# Side-chain changes in a minibinder against a DinB family protein

The target is a DinB family protein from Gemmatimonadota. Its binding site is largely helical, with flanking loops, and is addressed here by a 65-residue minibinder. None of these binders has been made or assayed; all structures and outcomes are computed.

Target sequence: MTDRTLSLLLGTIQPLRGRAWHGGVTPVGALRGVTAKQAAWAPAPKRSSIWGLTLHVAYWKYTVRRHLEGGEGPRFPRSPANFPRVPRPATEAAWREDCRLAAEEHRKFVEAVKRFDPKRLNRRPPTGKKWTYGEMILGVLAHDAYHTGQIQLLKRLWRARQRI

Starting binder: GLSIEEEDALMHELRMKAIPEIAKKKGMTSVEVLQHFKGFVAELVDKGLELTPEQIEKFKARFDN

The predicted pose of the binder on its target:
């Protein structure tokens, strides 16, 4: 049936015994040590900053989680949709709050996947027109892997900029 | 480097086409393909390279036999 698919998804999300998949992709590992000034920096106009990517990833987890949970509960607290605006002013307090938001949205997403009925993985949500629940979950995981790579590269670019 | 819009389009193609197509072609689960993608991204980061449309094509080509 669909039990094997959910087990594989959970294994990808949750650390295996004795070997951790390096924390939640965005809020813990990749953001460690990042300051508000660093997070707000974009390498060029219309390019992503670490802060913008953090909110974007949190928004995606929120969106898929709401489909898994039937669309109830508070809306995402940042706007606009998909690419929420980096706060102004870009203070350390604002940055820490958005890091907490991203960590919380990751936690909520993981819990929603754990509770999801594996028999429904091949079904589409009433409002999700062309994606099954399983495809949405996989999409979040691929999305997180990609944007974690981007965040790491932005950290390298920031360090190179500081040396000059 | 890619604009935000170009990155969004690249992620859309990865999710909607590349991963499902590889899974179907190779008789793999999409989760197995995702595990390979995570390794590929780690390689790019180690080399200081960005994920680009060319890199997506290189990823797909890993499954061409």
């Amino acid at each position: 049936m669909t039990d094997r698919t959910l087990s594989l998804l959970l294994g990808t999300i949750q650390p295996l015994r004795g070997r951790a998949w390096h924390g939640g992709v965005t809020p813990v590992g990749a953001l460690r040590g990042v300051t508000a000034k660093q997070a707000a920096w974009a390498p060029a106009p219309k390019r992503s900053s670490i802060w913008g990517l953090t909110l974007h990833v949190a928004y995606w987890k929120y969106t898929v989680r709401r489909h898994l949970e039937g669309g109830e509960g508070p809306r995402f607290p940042r706007s606009p949709a998909n690419f929420p605006r980096v706060p102004r002013p870009a203070t350390e307090a604002a940055w820490r709050e958005d890091c907490r938001l991203a960590a919380e949205e990751h936690r909520k997403f993981v819990e929603a996947v754990k509770r999801f009925d594996p028999k429904r993985l091949n079904r589409r949500p009433p409002t999700g027109k062309k994606w099954t629940y399983g495809e949405m979950i996989l999409g979040v995981l691929a999305h997180d892997a990609y944007h974690t790579g981007q965040i790491q590269l932005l950290k390298r670019l920031w360090r190179a900029r500081q040396r000059i | 480097g890619l604009s935000i819009e170009e990155e969004d389009a690249l992620m859309h193609e990865l999710r909607m086409k590349a991963i499902p197509e590889i899974a179907k072609k190779k008789g793999m689960t999409s989760v197995e393909v995702l595990q390979h993608f995570k390794g590929f991204v780690a390689e790019l980061v180690d080399k200081g390279l960005e994920l680009t449309p060319e890199q997506i094509e290189k990823f797909k080509a890993r499954f061409d036999n």

The center of the site runs from target Leu138 to Leu153, bordered by Arg47, His56, Phe83 and Trp131. The binder meets it with two helices and the loop that follows the second. All mutations are in the binder, and each variant is built on and compared with the current lead, initially the starting design.

## The two binder helices

Against the target, E7Y with V31N makes for a much worse predicted binder. In the lead, Glu7 on helix 1 lies against target Tyr146 and hydrogen-bonds to Gln150, while Val31 on helix 2 meets target Leu8 and Leu9. The variant has no reliable placement. A bulky ring at a polar contact and an amide against leucines are both plausible causes.

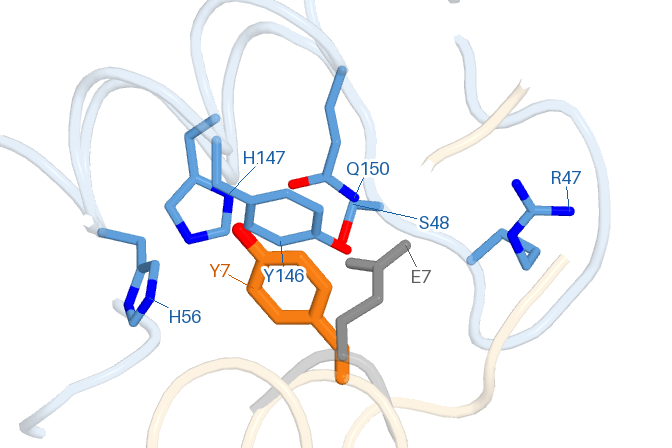
E7Y overlaid on the earlier pose near target Arg47, Tyr146 and Gln150, with the old side chain gray, the new one orange and target residues blue. Dashes in these pictures mark polar contacts in a single prediction; some don't hold up in repeat predictions, and the text doesn't count them.

I4K with R15M is expected to raise affinity for the target. On helix 1, Arg15 lay against target Trp60 and Gly139; in a shifted pose, Met15 nestles among target Trp131, Leu138, Gly139 and Ala142. Lys4 gives up the isoleucine's contact with target Phe83 and only grazes Asn82. A flexible, uncharged side chain probably suits the nonpolar patch at position 15, although neither mutation is isolated. This variant becomes the current lead.

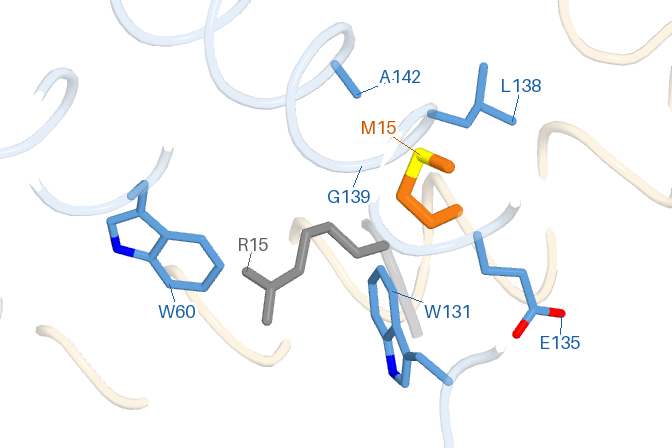
R15M with target Trp60, Trp131, Leu138, Gly139 and Ala142.

Next to the current lead, the M15Y and L34F variant is predicted to bind much less well. Tyr15 hydrogen-bonds to the backbone of target Glu135 but lacks the methionine's contacts with Trp131 and Ala142. Phe34, on helix 2, keeps the leucine's partners, target Leu141 and Ala142, and adds Ala145. The pose shifts and binder Phe37 leaves that alanine, suggesting that the two rings are hard to accommodate.

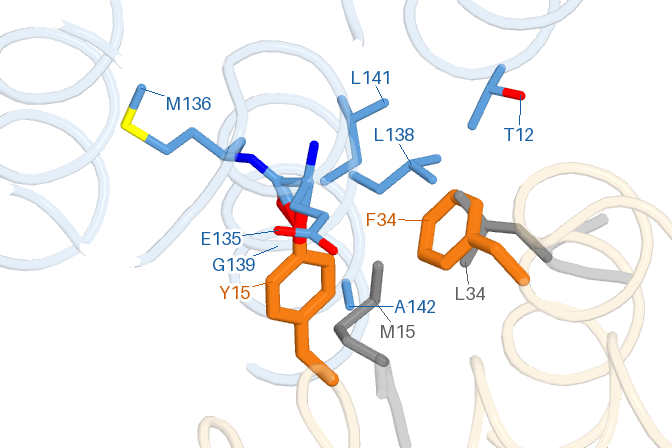
M15Y and L34F with target Glu135, Leu138, Leu141 and Ala142.

E7L with V31A strongly destabilizes the modelled complex. The lead's Glu7 rests on target Tyr146 and now hydrogen-bonds to His147, a bond leucine cannot make. Binder Val31 only skims target Leu8, Thr12 and Leu138, so the polar loss may matter more, but the variant's position is too uncertain to tell.

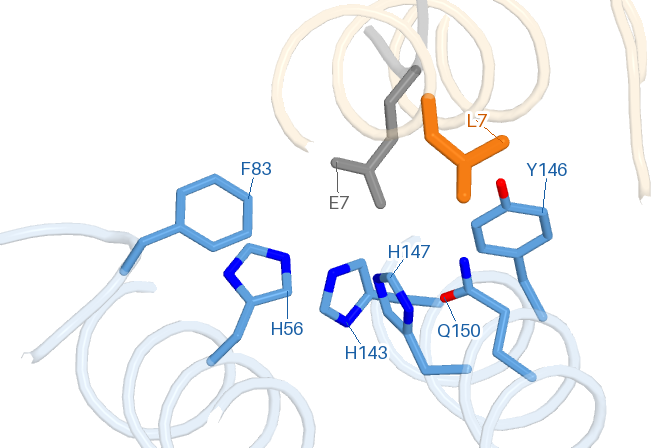
E7L near target Tyr146, His147 and Gln150.

L14F with F37P makes for a far poorer predicted binder, with no dependable docking geometry. Binder Leu14 had only a marginal contact with target Ala142, and Phe37 covered target Ala145. Proline removes that ring and a backbone hydrogen-bond donor, which could distort helix 2.

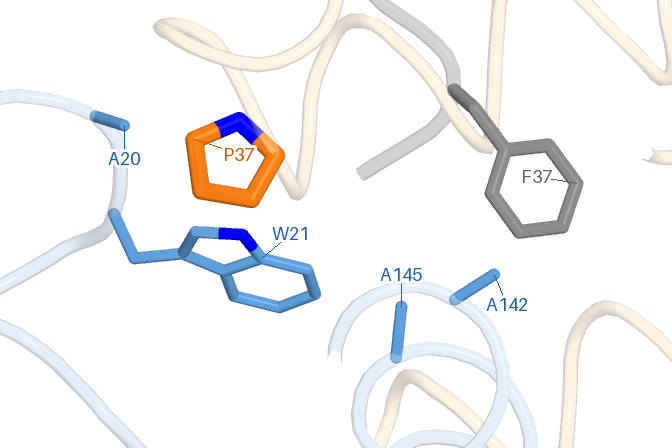
F37P overlaid on the earlier pose near target Ala142 and Ala145.

## The binder loop and neighboring helical contacts

E32Q with E50M is expected to lower affinity. Position 32, on helix 2, has no persistent target contact with either residue. In the loop, Met50 trades the glutamate's salt bridge to target Arg47 for contacts with Gln150 and Leu153. The pose shifts, giving binder Asp8 hydrogen bonds to target His56 and His147 but drawing binder Met15 off target Trp131 and Leu138. The gains apparently fail to cover the losses.

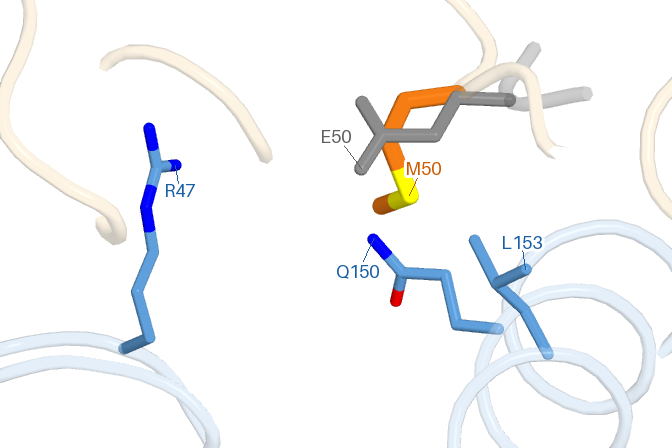
E50M with target Arg47, Gln150 and Leu153.

Compared with the lead, the M15K and G48Y variant binds far worse in the prediction and has no well-defined pose. Lysine brings charge back to the nonpolar patch around target Trp131 and Leu138. Binder Gly48 only brushes target Leu153 and Arg156, and replacing it with tyrosine may strain the loop.

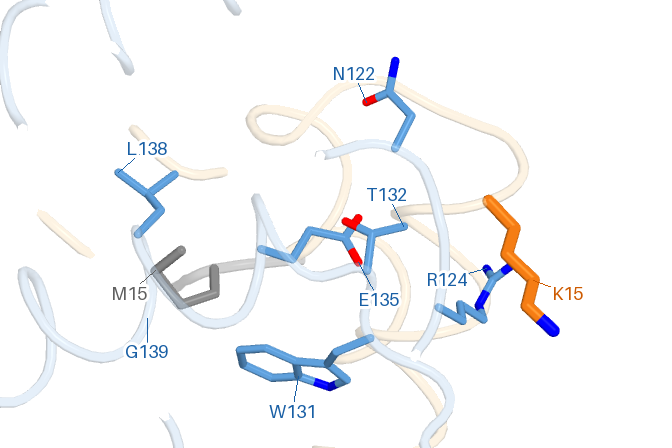
M15K overlaid on the earlier pose near target Trp131, Glu135 and Leu138.

The computed outcome of E7F with E50T is a greatly destabilized complex. Phenylalanine cannot reproduce the hydrogen bond from binder Glu7 to target His147, and threonine cannot form the salt bridge from binder Glu50 to target Arg47. Losing both polar anchors may explain why the variant cannot be placed reliably.

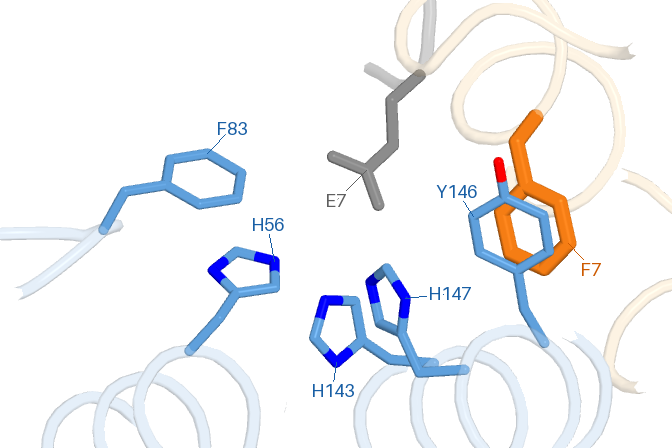
E7F overlaid on the earlier pose near target His143, Tyr146 and His147.

## Helix 2 along the center of the site

Against the target, E32D with L34W yields a much weaker predicted binder. Binder Glu32 has no lasting contact to lose, whereas Leu34 fits against target Leu141 and Ala142. Tryptophan may be too large there, although no trustworthy pose emerges to show it.

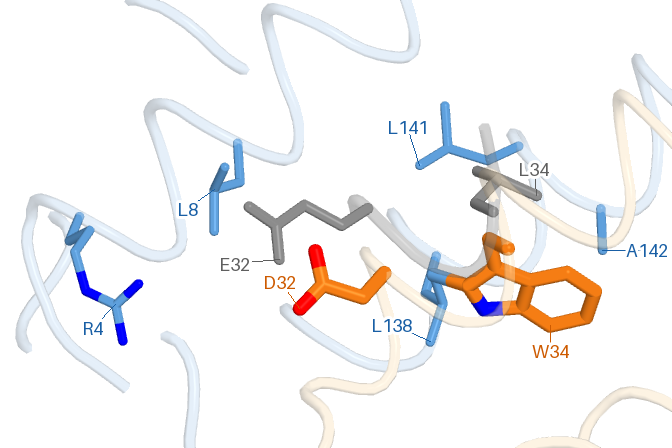
L34W and E32D with target Leu8, Leu138, Leu141 and Ala142.

A42V with V45M is expected to raise affinity greatly. Position 42 makes no stable target contact before or after. Val45 touched target Gly149, Gln152 and Leu153; Met45 exchanges Gln152 for Tyr146 and Gln150, keeping the backbone hydrogen bond to Arg156. The pose also shifts, bringing binder Leu2 and Ser3 to the target's Lys46–Arg47 loop. Methionine's reach may better fill the space over the glycine. Both mutations pass into the new lead.

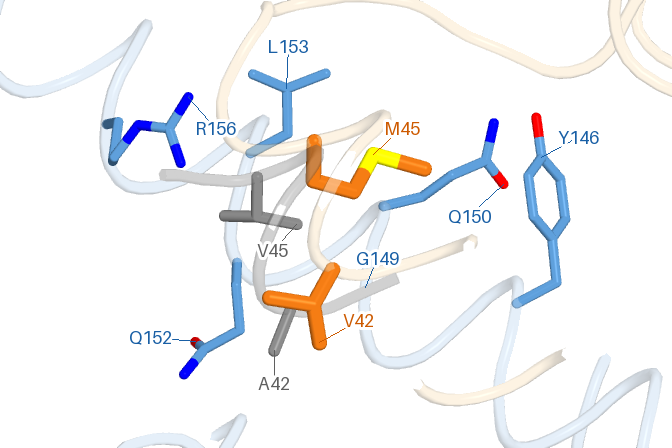
V45M and A42V with target Tyr146, Gly149, Gln150, Leu153 and Arg156.

## Around the target's Arg47 loop

The E5Y and E50W variant is predicted to bind about as well as the lead. On helix 1, Tyr5 settles against target Phe83, which Glu5 scarcely reached. Trp50 gives up the salt bridge to target Arg47 and a hydrogen bond to Gln150, instead lying across both and reaching Leu153 and Leu154. Broader packing may offset the lost polar bonds. The lead is unchanged.

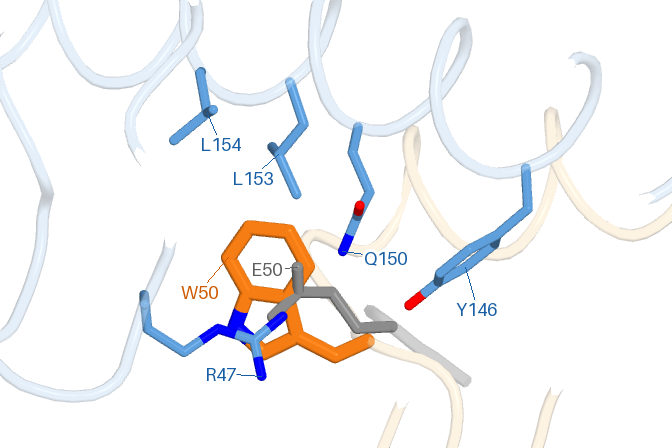
E50W with target Arg47, Gln150, Leu153 and Leu154.

S30Q with M45V sharply destabilizes the predicted complex. On helix 2, Gln30 contacts target Leu138 more fully than serine did. Val45 regains target Gln152 but loses Tyr146 and Gln150, and binder Leu2 and Ser3 release the target's Lys46–Arg47 loop. This reverses contacts that arrived with Met45 and supports its importance, though S30Q may contribute.

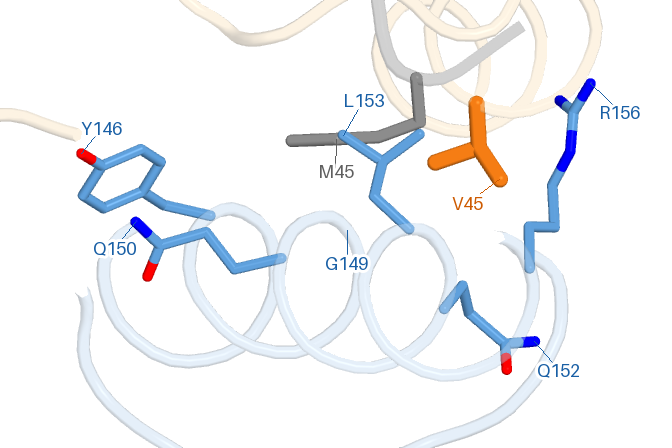
M45V with target Tyr146, Gly149, Gln150, Gln152 and Leu153.

## The patch around target Leu138

H12Y with L34V makes for a far worse binder in the model, with no settled pose. In the lead, His12 on helix 1 leans on target Trp131, and Leu34 spans target Leu138, Leu141 and Ala142. Valine may be too short to cover that patch and is less favorable in a helix; tyrosine's added bulk could also interfere.

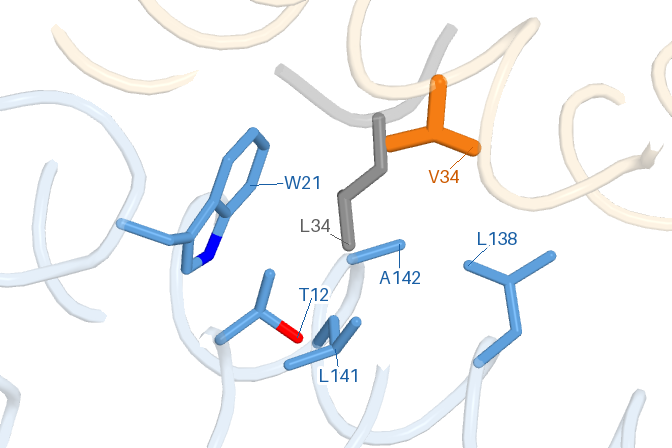
L34V with target Leu138, Leu141 and Ala142.

E7Q with L34F is expected to reduce affinity severely, and the binder's placement becomes uncertain. The lead's Glu7 now forms a salt bridge with target Arg47 and hydrogen bonds to Tyr146 and Gln150. Glutamine keeps the shape but removes the charge, while phenylalanine may crowd the patch occupied by binder Leu34.

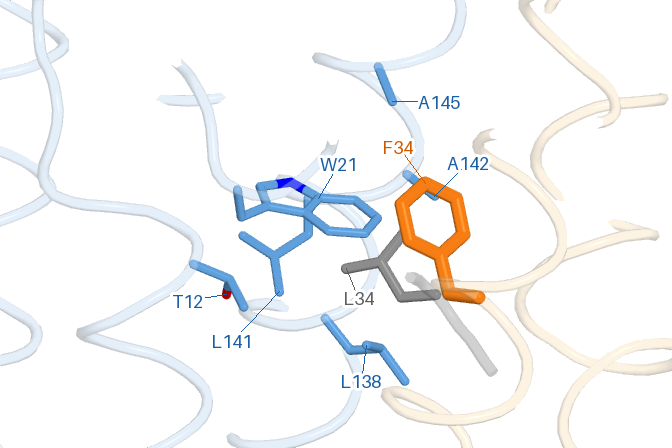
L34F near target Leu138, Leu141, Ala142 and Ala145.

## Helix 1 and the contacts across helix 2

Relative to the lead, the K4I and P20A variant is predicted to bind better. Lys4 touched target Phe83 and shared a backbone hydrogen bond with Lys46; the restored Ile4 lacks that bond but sits against target Lys46, Arg47 and Phe83. Binder Asp8 gains a hydrogen bond to target His143, while binder Leu2 and Ser3 lose their hold on the target loop. Position 20 stays clear of the target, but alanine may steady helix 1. This variant becomes the current lead.

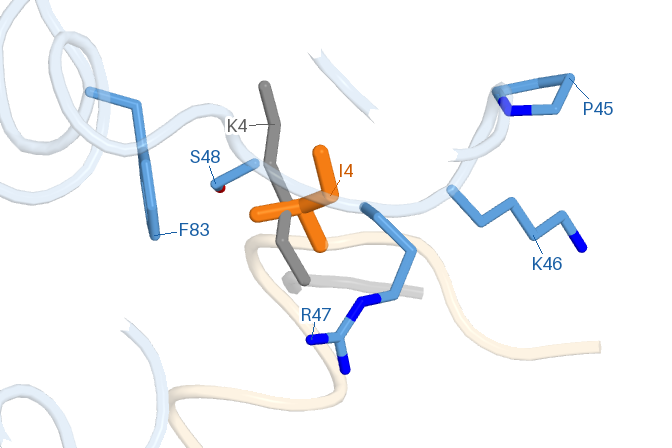
K4I with target Lys46, Arg47 and Phe83.

The computed effect of M45L with D46E is a much less stable complex. The lead's Met45 now lies over target Thr148, Gly149 and Gln152, and Asp46 is only just within reach of target Arg156. Branched leucine may fit less well than slender methionine, but no credible pose is available to confirm this.

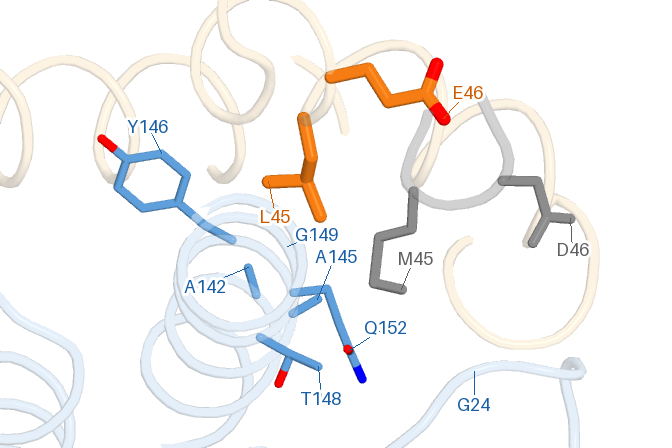
M45L and D46E overlaid on the earlier pose near target Thr148, Gly149 and Gln152.

Against the target, D8A with Q35I gives a much poorer predicted binder that cannot be docked with confidence. Asp8, on helix 1, hydrogen-bonds to target His56, His143 and His147, which alanine's side chain cannot do. That loss is a likely cause, though isoleucine also replaces the Gln35 that rests on target Thr12.

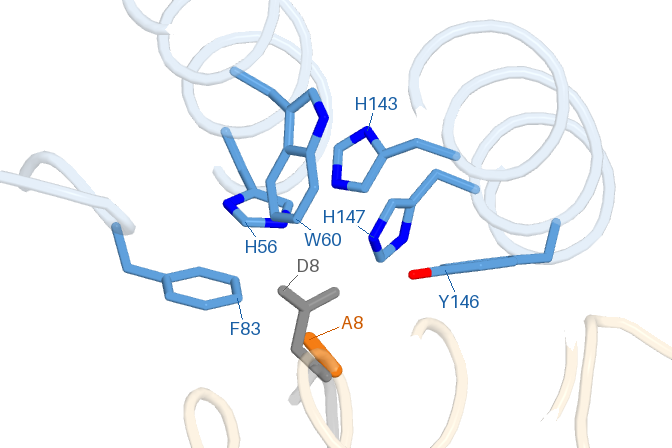
D8A near target His56, His143 and His147.

E13N with L34F is expected to lower affinity substantially. On helix 1, Asn13 loses the glutamate's salt bridge to target Lys130. Phe34 retains the leucine's partners and extends to target Thr12 and Trp21, but binder Lys38 loses its hydrogen bond to the Thr12 backbone and binder His12 leaves target Trp131. The larger ring may gain contact at the expense of the surrounding fit.

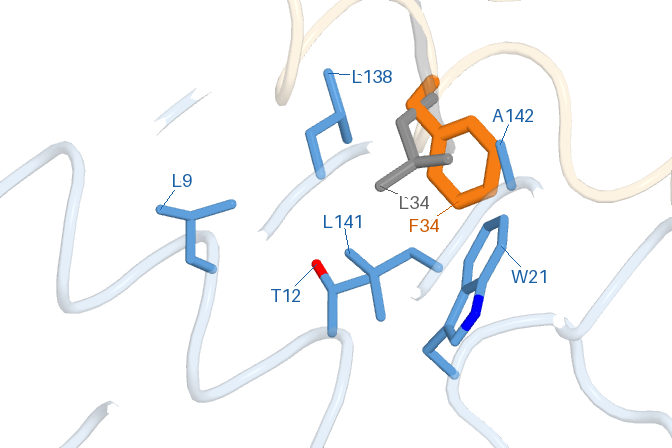
L34F with target Thr12, Trp21, Leu138, Leu141 and Ala142.

Next to the lead, the D8G and L51I variant is modelled to bind far worse, and its pose is unresolved. Glycine removes the side chain that engages the target histidines and may loosen helix 1. Isoleucine also reshapes the loop residue that meets target Tyr146.

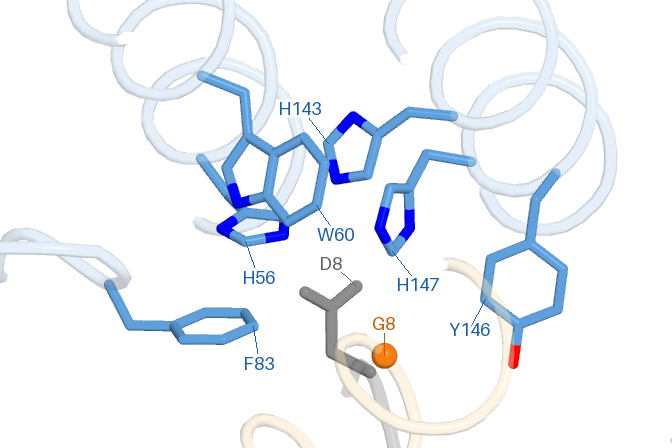
D8G near target His56, Phe83, His143 and His147.

## The complex as a whole

The best design is the K4I and P20A variant. It differs from the start by R15M, P20A, A42V and V45M, has a confidently modelled interface and is predicted to bind far better.

Final binder: GLSIEEEDALMHELMMKAIAEIAKKKGMTSVEVLQHFKGFVVELMDKGLELTPEQIEKFKARFDN

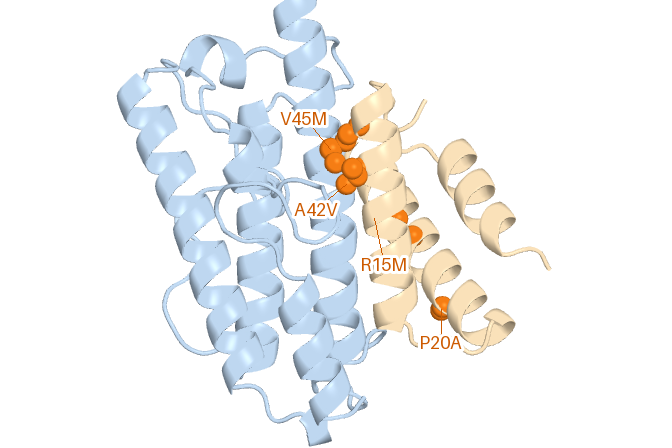
The whole final complex, with the target pale blue, the binder pale orange and side chains that differ from the start as orange spheres.

## What the target favors

The predictions favor flexible or moderately sized nonpolar side chains along the target's central helix. In the final design, binder Met15 meets target Ala142 and Tyr146, Leu34 covers Leu138, Leu141 and Ala142, and Met45 lies over Gly149. Binder Ile4 adds nonpolar contact at target Phe83.

Acidic residues suit the polar borders: binder Asp8 at the target histidines, Glu13 at Lys130 and Glu50 at Arg47, although a variant with Trp50 scores about as well as its parent. Binder Glu7 is also worth keeping. Every variant replacing it fares much worse, even though it is not among the final pose's contacts.

The predictions disfavor aromatic residues or valine at binder position 34, lysine or tyrosine at 15, branched side chains at 45, loss of the carboxylate at 8 and proline within helix 2. Because every variant carries two mutations, these preferences are inferences, firmest where different pairings agree, as at positions 7, 8 and 34.